# Fitting a minibinder to a PTS EIIA type-4 domain

A protein surface that mixes oily and charged groups poses a chemical problem. Nonpolar side chains need a close-fitting partner to shield them from water, while charged and polar groups pay a price if they are covered and given nothing to bond with. The largely helical site considered here, on a PTS EIIA type-4 domain-containing protein from Eubacteriales, is such a mixture: leucine, isoleucine, methionine and phenylalanine lie alongside serine, threonine and several acidic residues.

Target sequence: MIGLTIVTHGDMAKGIVTALNLILGEQEKLKTVGLYEGADFDEFKESVKNAVVDTNEGQGTLIMVDLYGASPYNASAYNMSYFQENHIPVRLLTGVNLPMVITAASMRDSFESVDELYEAVMAEAKDGIKEMLQELG

The starting design is a minibinder of 68 residues, which meets the target mainly through its first and third helices.

Starting sequence: NNDDLLYLYSIALRGVRYLIRKHPGKRRRLRRVERELEEGRREARESGYADRRVVLKLIKEIAEVMKS

In silico complex, binder last:
């Protein structure tokens, strides 16, 4: 099973998991890490590392973060040397949304590795954003 | 509810179609699951009722083809 880790500002990750569970039911090997006001950034980096390690079963972990280049992204990127040294395959997608997480959780067992999974998940995340009048159109 | 499960059928259909393009050696078996997904989605749309267990079983069948 490919692991999943969602890293966001505040309760965003938890809210996404609540919504995911309404559609798919409870999911194994899925962890959330939230960044809150006043947080120690070194502790936050460690929490992200631990979530990735705890979800990896040998096929890697997909990290999904809110904003490119913001603290959840940077904390995850800081841990990449550790993941590489410990042979933990990791891919990371930014701009997390519910279509992204539904696709990752429901389809991950159909992919051999996180390196194959992330492309399909990224495509669904982008495709899940529609403008109503163009769709009716 | 039914609209949420119709959405899940659509994700699974796009997922299996992606895998058909990437794995031509499994295309025949994946297309069989694709047809079951299409039929299941059509029946759910027409009846107004979808069963989550049926959708999840079909998604598991995709994984079984990919692991074989």
């Amino acid at each position: 099973m490919i692991g999943l880790t969602i890293v966001t500002h505040g309760d965003m990750a938890k809210g996404i998991v609540t919504a995911l569970n309404l559609i798919l039911g409870e999911q194994e090997k899925l962890k959330t890490v939230g960044l809150y006001e006043g947080a120690d950034f070194d502790e936050f980096k460690e929490s992200v590392k631990n979530a990735v390690v705890d979800t990896n079963e040998g096929q890697g972990t997909l990290i999904m973060v809110d904003l490119y280049g913001a603290s959840p992204y940077n904390a995850s990127a800081y841990n990449m040397s550790y993941f590489q040294e410990n042979h933990i395959p990791v891919r990371l997608l930014t701009g997390v949304n519910l279509p992204m997480v539904i696709t990752a959780a429901s389809m991950r067992d159909s992919f051999e590795s996180v390196d194959e999974l992330y492309e399909a998940v990224m495509a669904e995340a982008k495709d899940g954003i529609k403008e109503m009048l163009q769709e009716l159109g | 509810n039914n609209d949420d499960l119709l959405y899940l059928y659509s994700i699974a259909l796009r997922g299996v179609r992606y895998l058909i393009r990437k794995h031509p050696g499994k295309r025949r078996r994946l297309r069989r699951v694709e047809r079951e997904l299409e039929e299941g989605r059509r029946e759910a749309r027409e009846s107004g009722y979808a069963d989550r267990r049926v959708v999840l079983k079909l998604i598991k069948e995709i994984a079984e083809v990919m692991k074989s």

All structures and binding outcomes below are computational predictions, and none has been measured. Each variant is made from, and compared with, the parent sequence, meaning the best design up to that point.

## The surface around target Met107 and Ser110

The first variant changes Ala63 to Val in the binder's third helix, and computed binding goes down. Alanine rests against target Asp109 and makes a backbone hydrogen bond to target Ser110. Valine keeps the Asp109 contact but loses the bond, which suggests that its branched side chain holds the helix too far away.

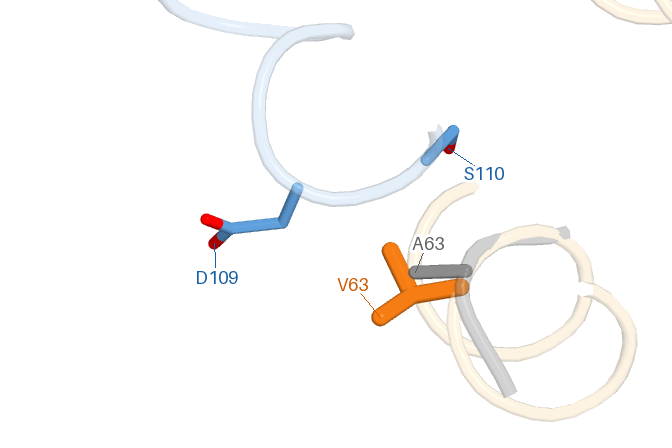
Ala63 to Val beside target Asp109 and Ser110, with the old side chain in gray, the new one in orange and target residues in blue. Each close-up shows one of several predicted models, with close polar atoms joined by dashes; only those that persist from model to model count as bonds in the text.

With Ala12 to Val in the first helix, the modelled interaction is essentially unchanged. Alanine only grazes target Met107, whereas valine sits against it. The two nonpolar side chains are compatible, but an added contact need not bring a predicted gain, and the edit is not kept.

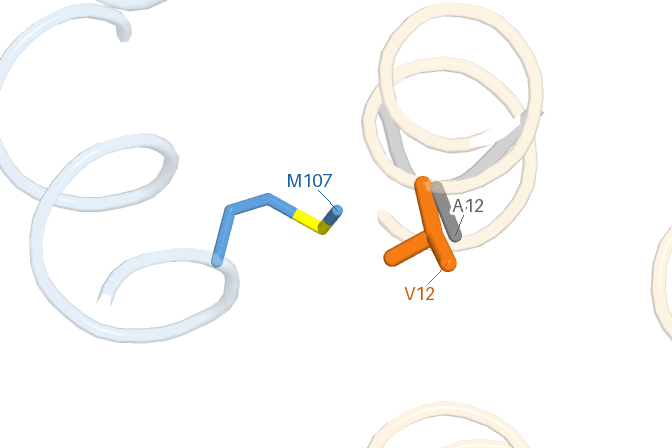
Ala12 to Val beside target Met107.

Combining Ile11 to Val in the first helix with Lys67 to Asn near the binder's C terminus leaves computed binding about level. The shorter valine stays on target Thr103 but no longer reaches target Ile102. Asparagine hydrogen-bonds to the backbone of target Asp109, which lysine hardly meets. The effects may cancel or may both be small, and the parent sequence stands.

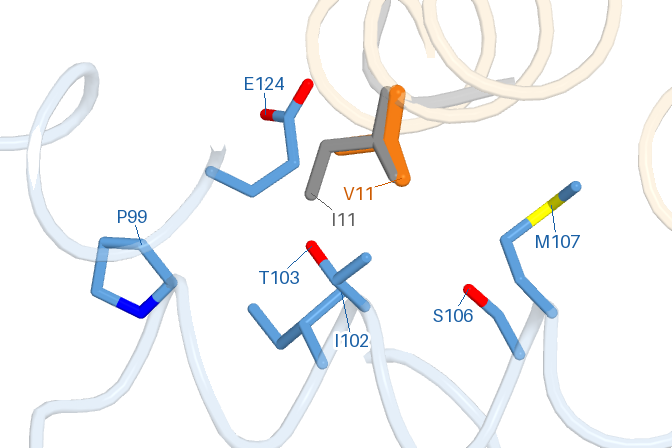
Ile11 to Val among target Ile102, Thr103 and their neighbours.

When Leu19 to Pro in the first helix accompanies Lys67 to Arg, the modelled interaction gets weaker. Proline still touches target Phe111, and arginine is as marginal to target Asp109 as lysine is. The losses lie elsewhere: binder Tyr18 trades its hydrogen bond to target Glu119 for simple contact, Ile59 leaves target Ser106, and Ala63 loses its bond to target Ser110. Proline lacks the amide hydrogen that a helix uses, so distortion is plausible, although the edits are not tested separately.

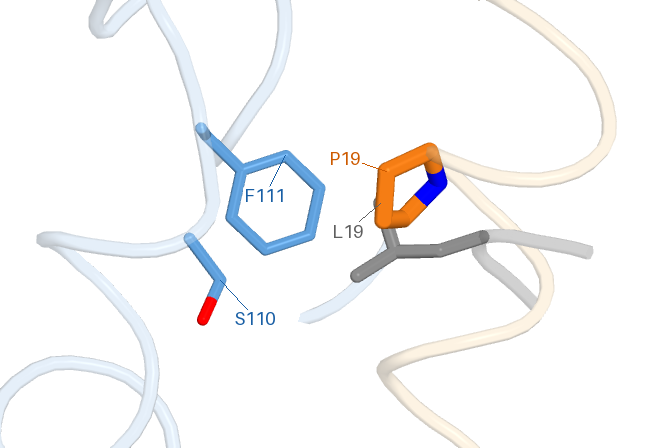
Leu19 to Pro beside target Ser110 and Phe111.

## The two ends of the first helix

Near the start of the first helix, Asp4 to Lys makes computed binding go up. Aspartate scarcely reaches target Ile23. Lysine lays its long side chain against that residue and hydrogen-bonds to the backbone of target Leu22. Its combination of a hydrocarbon stem and a hydrogen-bond donor probably suits this spot, even though binder Tyr7 loses contact with target Ile102. This variant becomes the parent sequence.

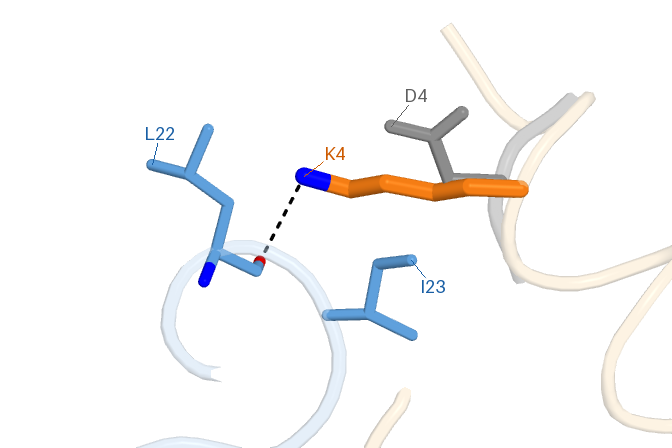
Asp4 to Lys beside target Leu22 and Ile23.

Farther along that helix, Arg14 to Ala together with Tyr18 to Ser weakens the modelled interaction. Alanine still touches target Glu124 but cannot make arginine's salt bridges to Glu124 and Asp127. Serine has no lasting contact, whereas tyrosine covers target Phe111 and Ala120 and hydrogen-bonds to Glu119. Binder Tyr7 returns to target Ile102 and binder Lys22 pairs with target Glu119, apparently without making up the difference. Either truncation could account for the decline.

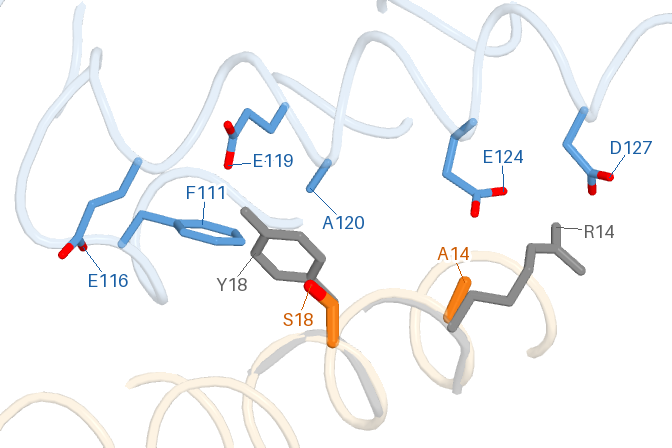
Arg14 to Ala and Tyr18 to Ser, with target Phe111, Glu119, Ala120, Glu124 and Asp127.

## Around the edges of the contact

Ile62 to Val, in the third helix, makes no appreciable difference to computed binding. Both side chains merely brush target Met107 and Ser110, so the missing methyl group seems to matter little. The parent sequence keeps isoleucine.

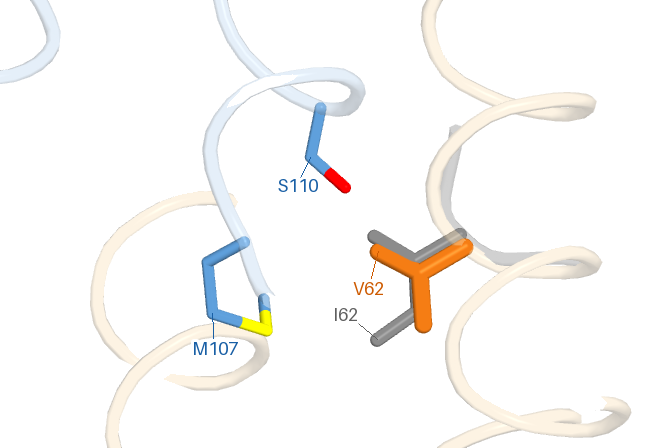
Ile62 to Val near target Met107 and Ser110.

Earlier in the third helix, the edit Arg52 to Leu sends computed binding down. Arginine hydrogen-bonds to the backbone of target Ile23. Leucine cannot do so, and it makes only glancing contact with target Ile23 and Leu24. The bond from binder Ala63 to target Ser110 also disappears. Even beside nonpolar side chains, an exposed backbone may be better served by a polar partner.

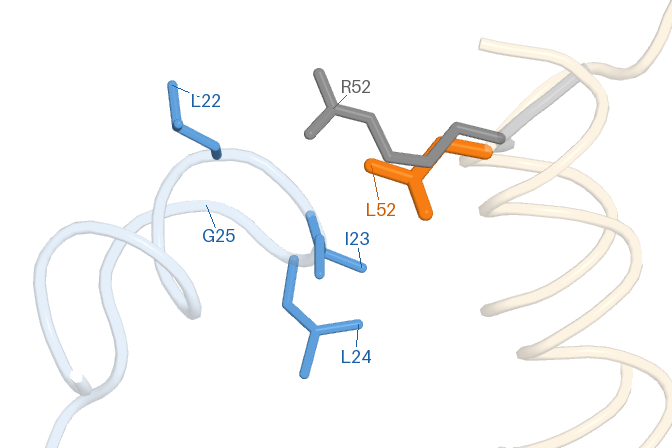
Arg52 to Leu beside target Leu22, Ile23, Leu24 and Gly25.

The modelled interaction gets weaker with Val16 to Pro, in the middle of the first helix. Valine has just a faint contact with target Met107 and proline has no stable one, while binder Tyr7 gains target Ile102 and binder Lys22 gains a salt bridge to target Glu119. These contacts explain little, and strain from a proline inside the helix is the likelier cause.

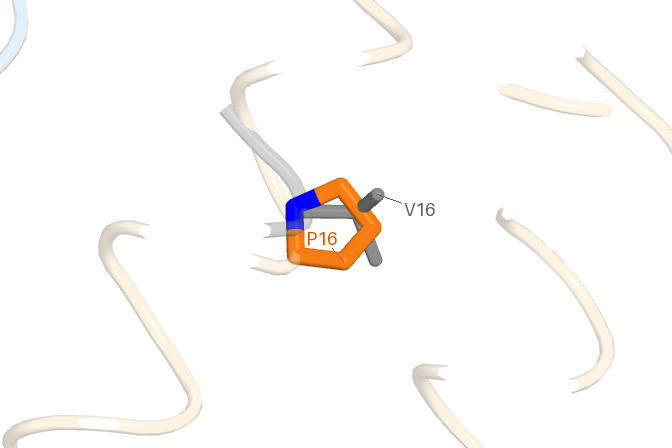
Val16 to Pro, with no target residue near enough to be drawn.

## The central face of the first helix

For Leu8 to Phe, computed binding goes down sharply. Leucine nestles against target Leu24, but with phenylalanine the prediction finds no reliable placement for the binder, so its contacts cannot be described. One possible reading is that the position is sensitive to shape and cannot accommodate a large, rigid ring.

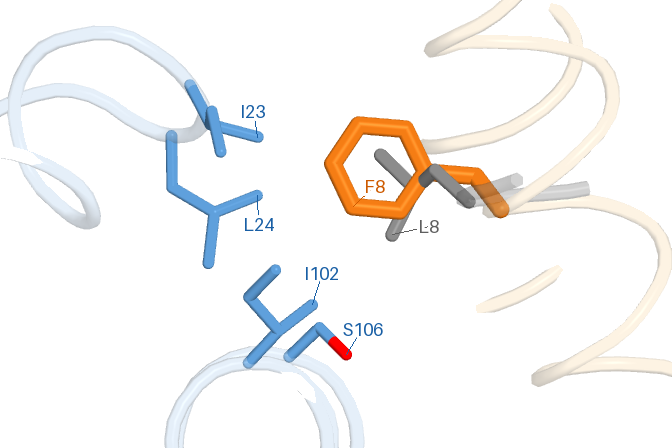
Leu8 to Phe, with target Ile23, Leu24, Ile102 and Ser106.

The next variant pairs Gly15 to Val with Tyr18 to Phe, and the modelled interaction gets stronger. Glycine is barely within reach of target Met107, while valine fits against both Met107 and Phe111. Phenylalanine gives up the hydrogen bond to target Glu119 but lies against that residue and stays on Phe111 and Ala120. Binder Ile11 also gains contact with target Glu124, and binder Ile59 with target Met107. Fuller coverage of the nonpolar patch is a reasonable explanation, though neither edit can be credited alone. Both enter the parent sequence.

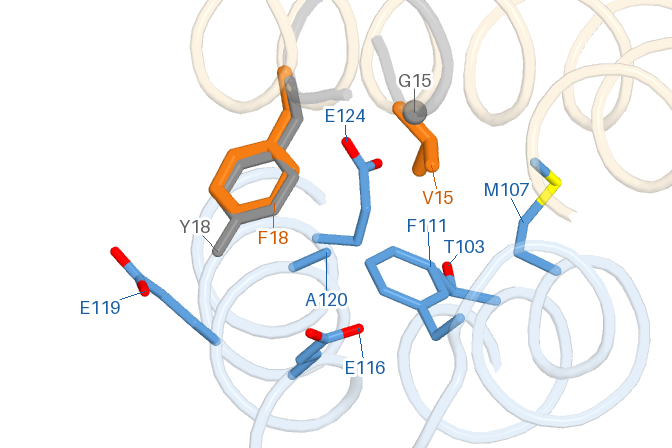
Gly15 to Val and Tyr18 to Phe, with target Met107, Phe111, Glu119 and Ala120.

Changing Arg14 to Thr lowers computed binding. Threonine touches and hydrogen-bonds to target Glu124, but the salt bridges to Glu124 and Asp127 are gone, as is binder Ile11's contact with Glu124. This single edit supports what the earlier alanine variant could only suggest: the acidic pair appears to favor a long, positively charged partner.

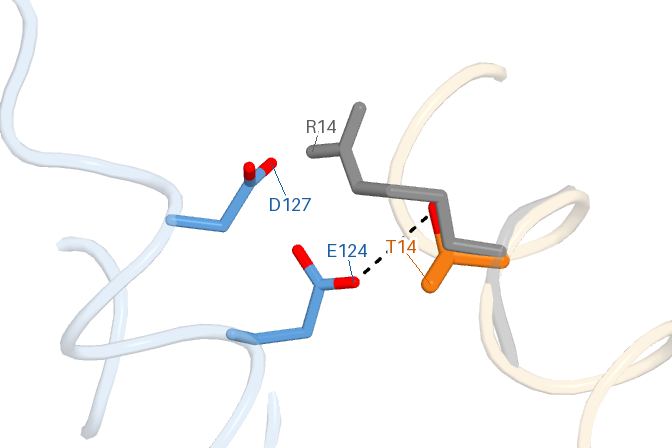
Arg14 to Thr beside target Glu124 and Asp127.

## Positions in and beside the helical contact

With Val16 to Thr and Ile62 to Val together, computed binding goes up. In this parent sequence Val16 has no persistent target contact, and neither does its replacement. Position 62 still only skims target Met107 and Ser110. The contacts therefore do not explain the gain. The earlier neutral result for Val62 hints at a role for threonine, but it comes from a different parent sequence. Both edits are carried forward.

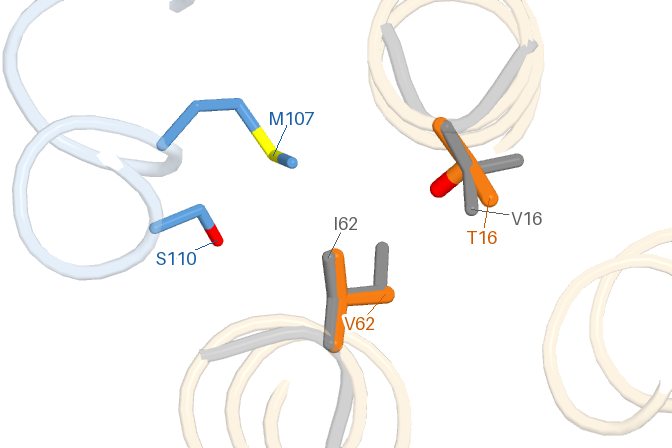
Val16 to Thr and Ile62 to Val, with target Met107 and Ser110.

Ile11 to Val with Leu13 to Ile, both in the first helix, leaves the modelled interaction much as it is. Valine retains target Thr103 and gives up Ile102 and Glu124, while position 13 makes no regular target contact in either form. Binder Tyr7 picks up target Ile102, perhaps compensating, and binder His23 hydrogen-bonds to target Glu116. Neither edit is retained.

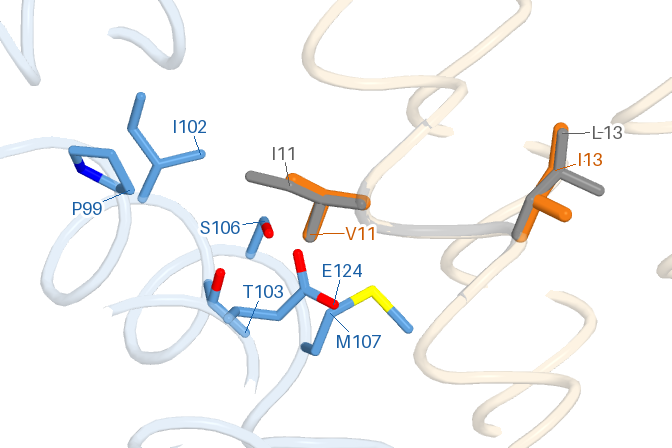
Ile11 to Val and Leu13 to Ile, with target Ile102, Thr103 and Glu124.

When Leu8 to Ile in the first helix is combined with Met66 to Lys in the third, the modelled interaction gets much weaker. Isoleucine keeps target Leu24 and adds Ile23. Lysine replaces methionine's contact with target Ser110 by salt bridges to target Glu112 and Glu116, and binder Ala63 loses its bond to Ser110. The altered shape at position 8 or a shift of the third helix could be responsible. Attractive new charge pairs evidently do not guarantee a better prediction.

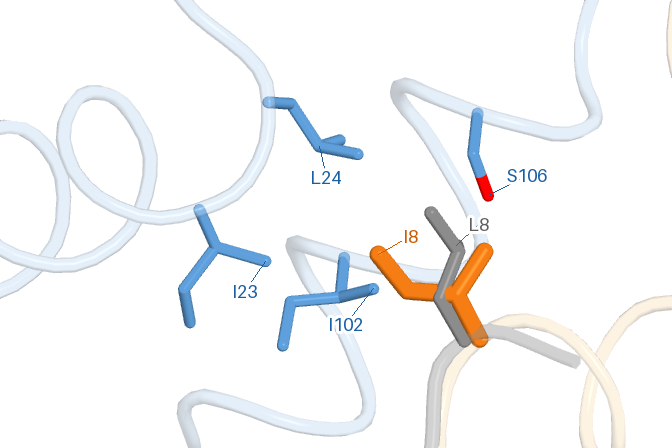
Leu8 to Ile among target Ile23, Leu24, Ile102 and Ser106.

Ile59 to Lys, in the third helix, brings computed binding down. Isoleucine lies on target Ser106 and Met107, but lysine holds only Met107, and the bond from binder Ala63 to target Ser110 is lost again. Binder Tyr7, Ala12 and His23 gain contacts with target Ile102, Met107 and Glu116, respectively. Those gains probably cannot offset placing a charge where a compact nonpolar side chain fits.

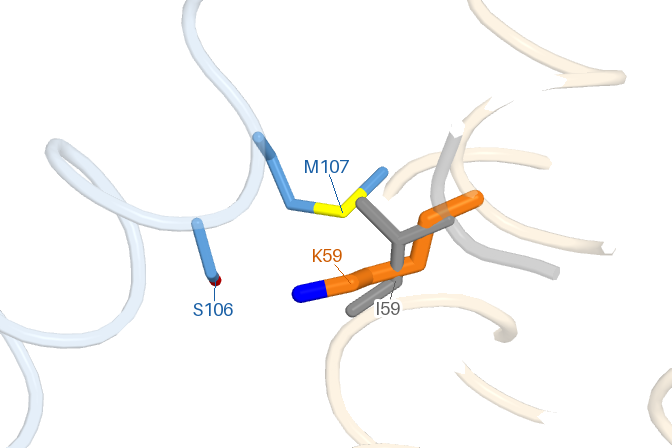
Ile59 to Lys beside target Ser106 and Met107.

## The interface as a whole

The best design carries Asp4 to Lys, Gly15 to Val, Val16 to Thr, Tyr18 to Phe and Ile62 to Val. Its computed binding is far stronger than that of the starting design, and its interface is predicted with confidence.

Final sequence: NNDKLLYLYSIALRVTRFLIRKHPGKRRRLRRVERELEEGRREARESGYADRRVVLKLIKEVAEVMKS

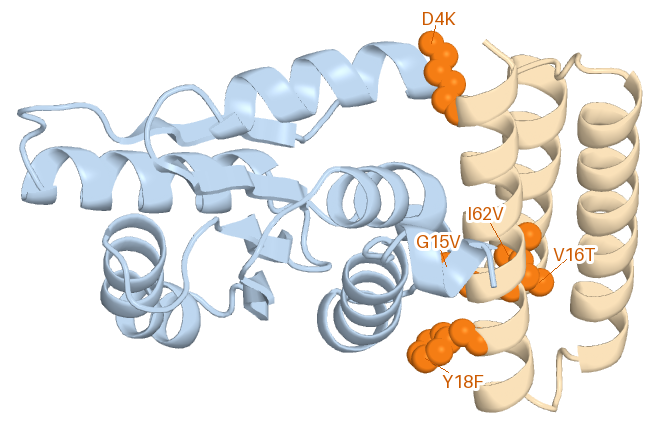
The final complex, with the target in pale blue, the binder in pale orange and the side chains that differ from the start as orange spheres.

The predictions favor a nonpolar stripe along the binder's first helix. Tyr7 meets target Pro99, Leu8 meets target Leu24, and Ile11 covers target Ile102 and Thr103, although variants with valine there fare about as well. Val15, Phe18 and Leu19 gather around target Phe111, with Val15 also reaching Met107.

At the borders, the models favor long, positively charged binder side chains: Lys4 and Arg52 toward the target backbone at Leu22 and Ile23, and Arg14 toward target Glu124 and Asp127. Binder Lys22 also pairs with target Glu119, though no variant tests it.

On the third helix, the favored arrangement is nonpolar Ile59 over target Ser106 and Met107, Met66 against target Ser110, and a small Ala63 that allows the backbone hydrogen bond to Ser110. Every variant that loses this bond has weaker computed binding. The predictions argue against proline within the first helix, an aromatic ring at position 8, short side chains at position 14, leucine at position 52, lysine at position 59 and added bulk at position 63.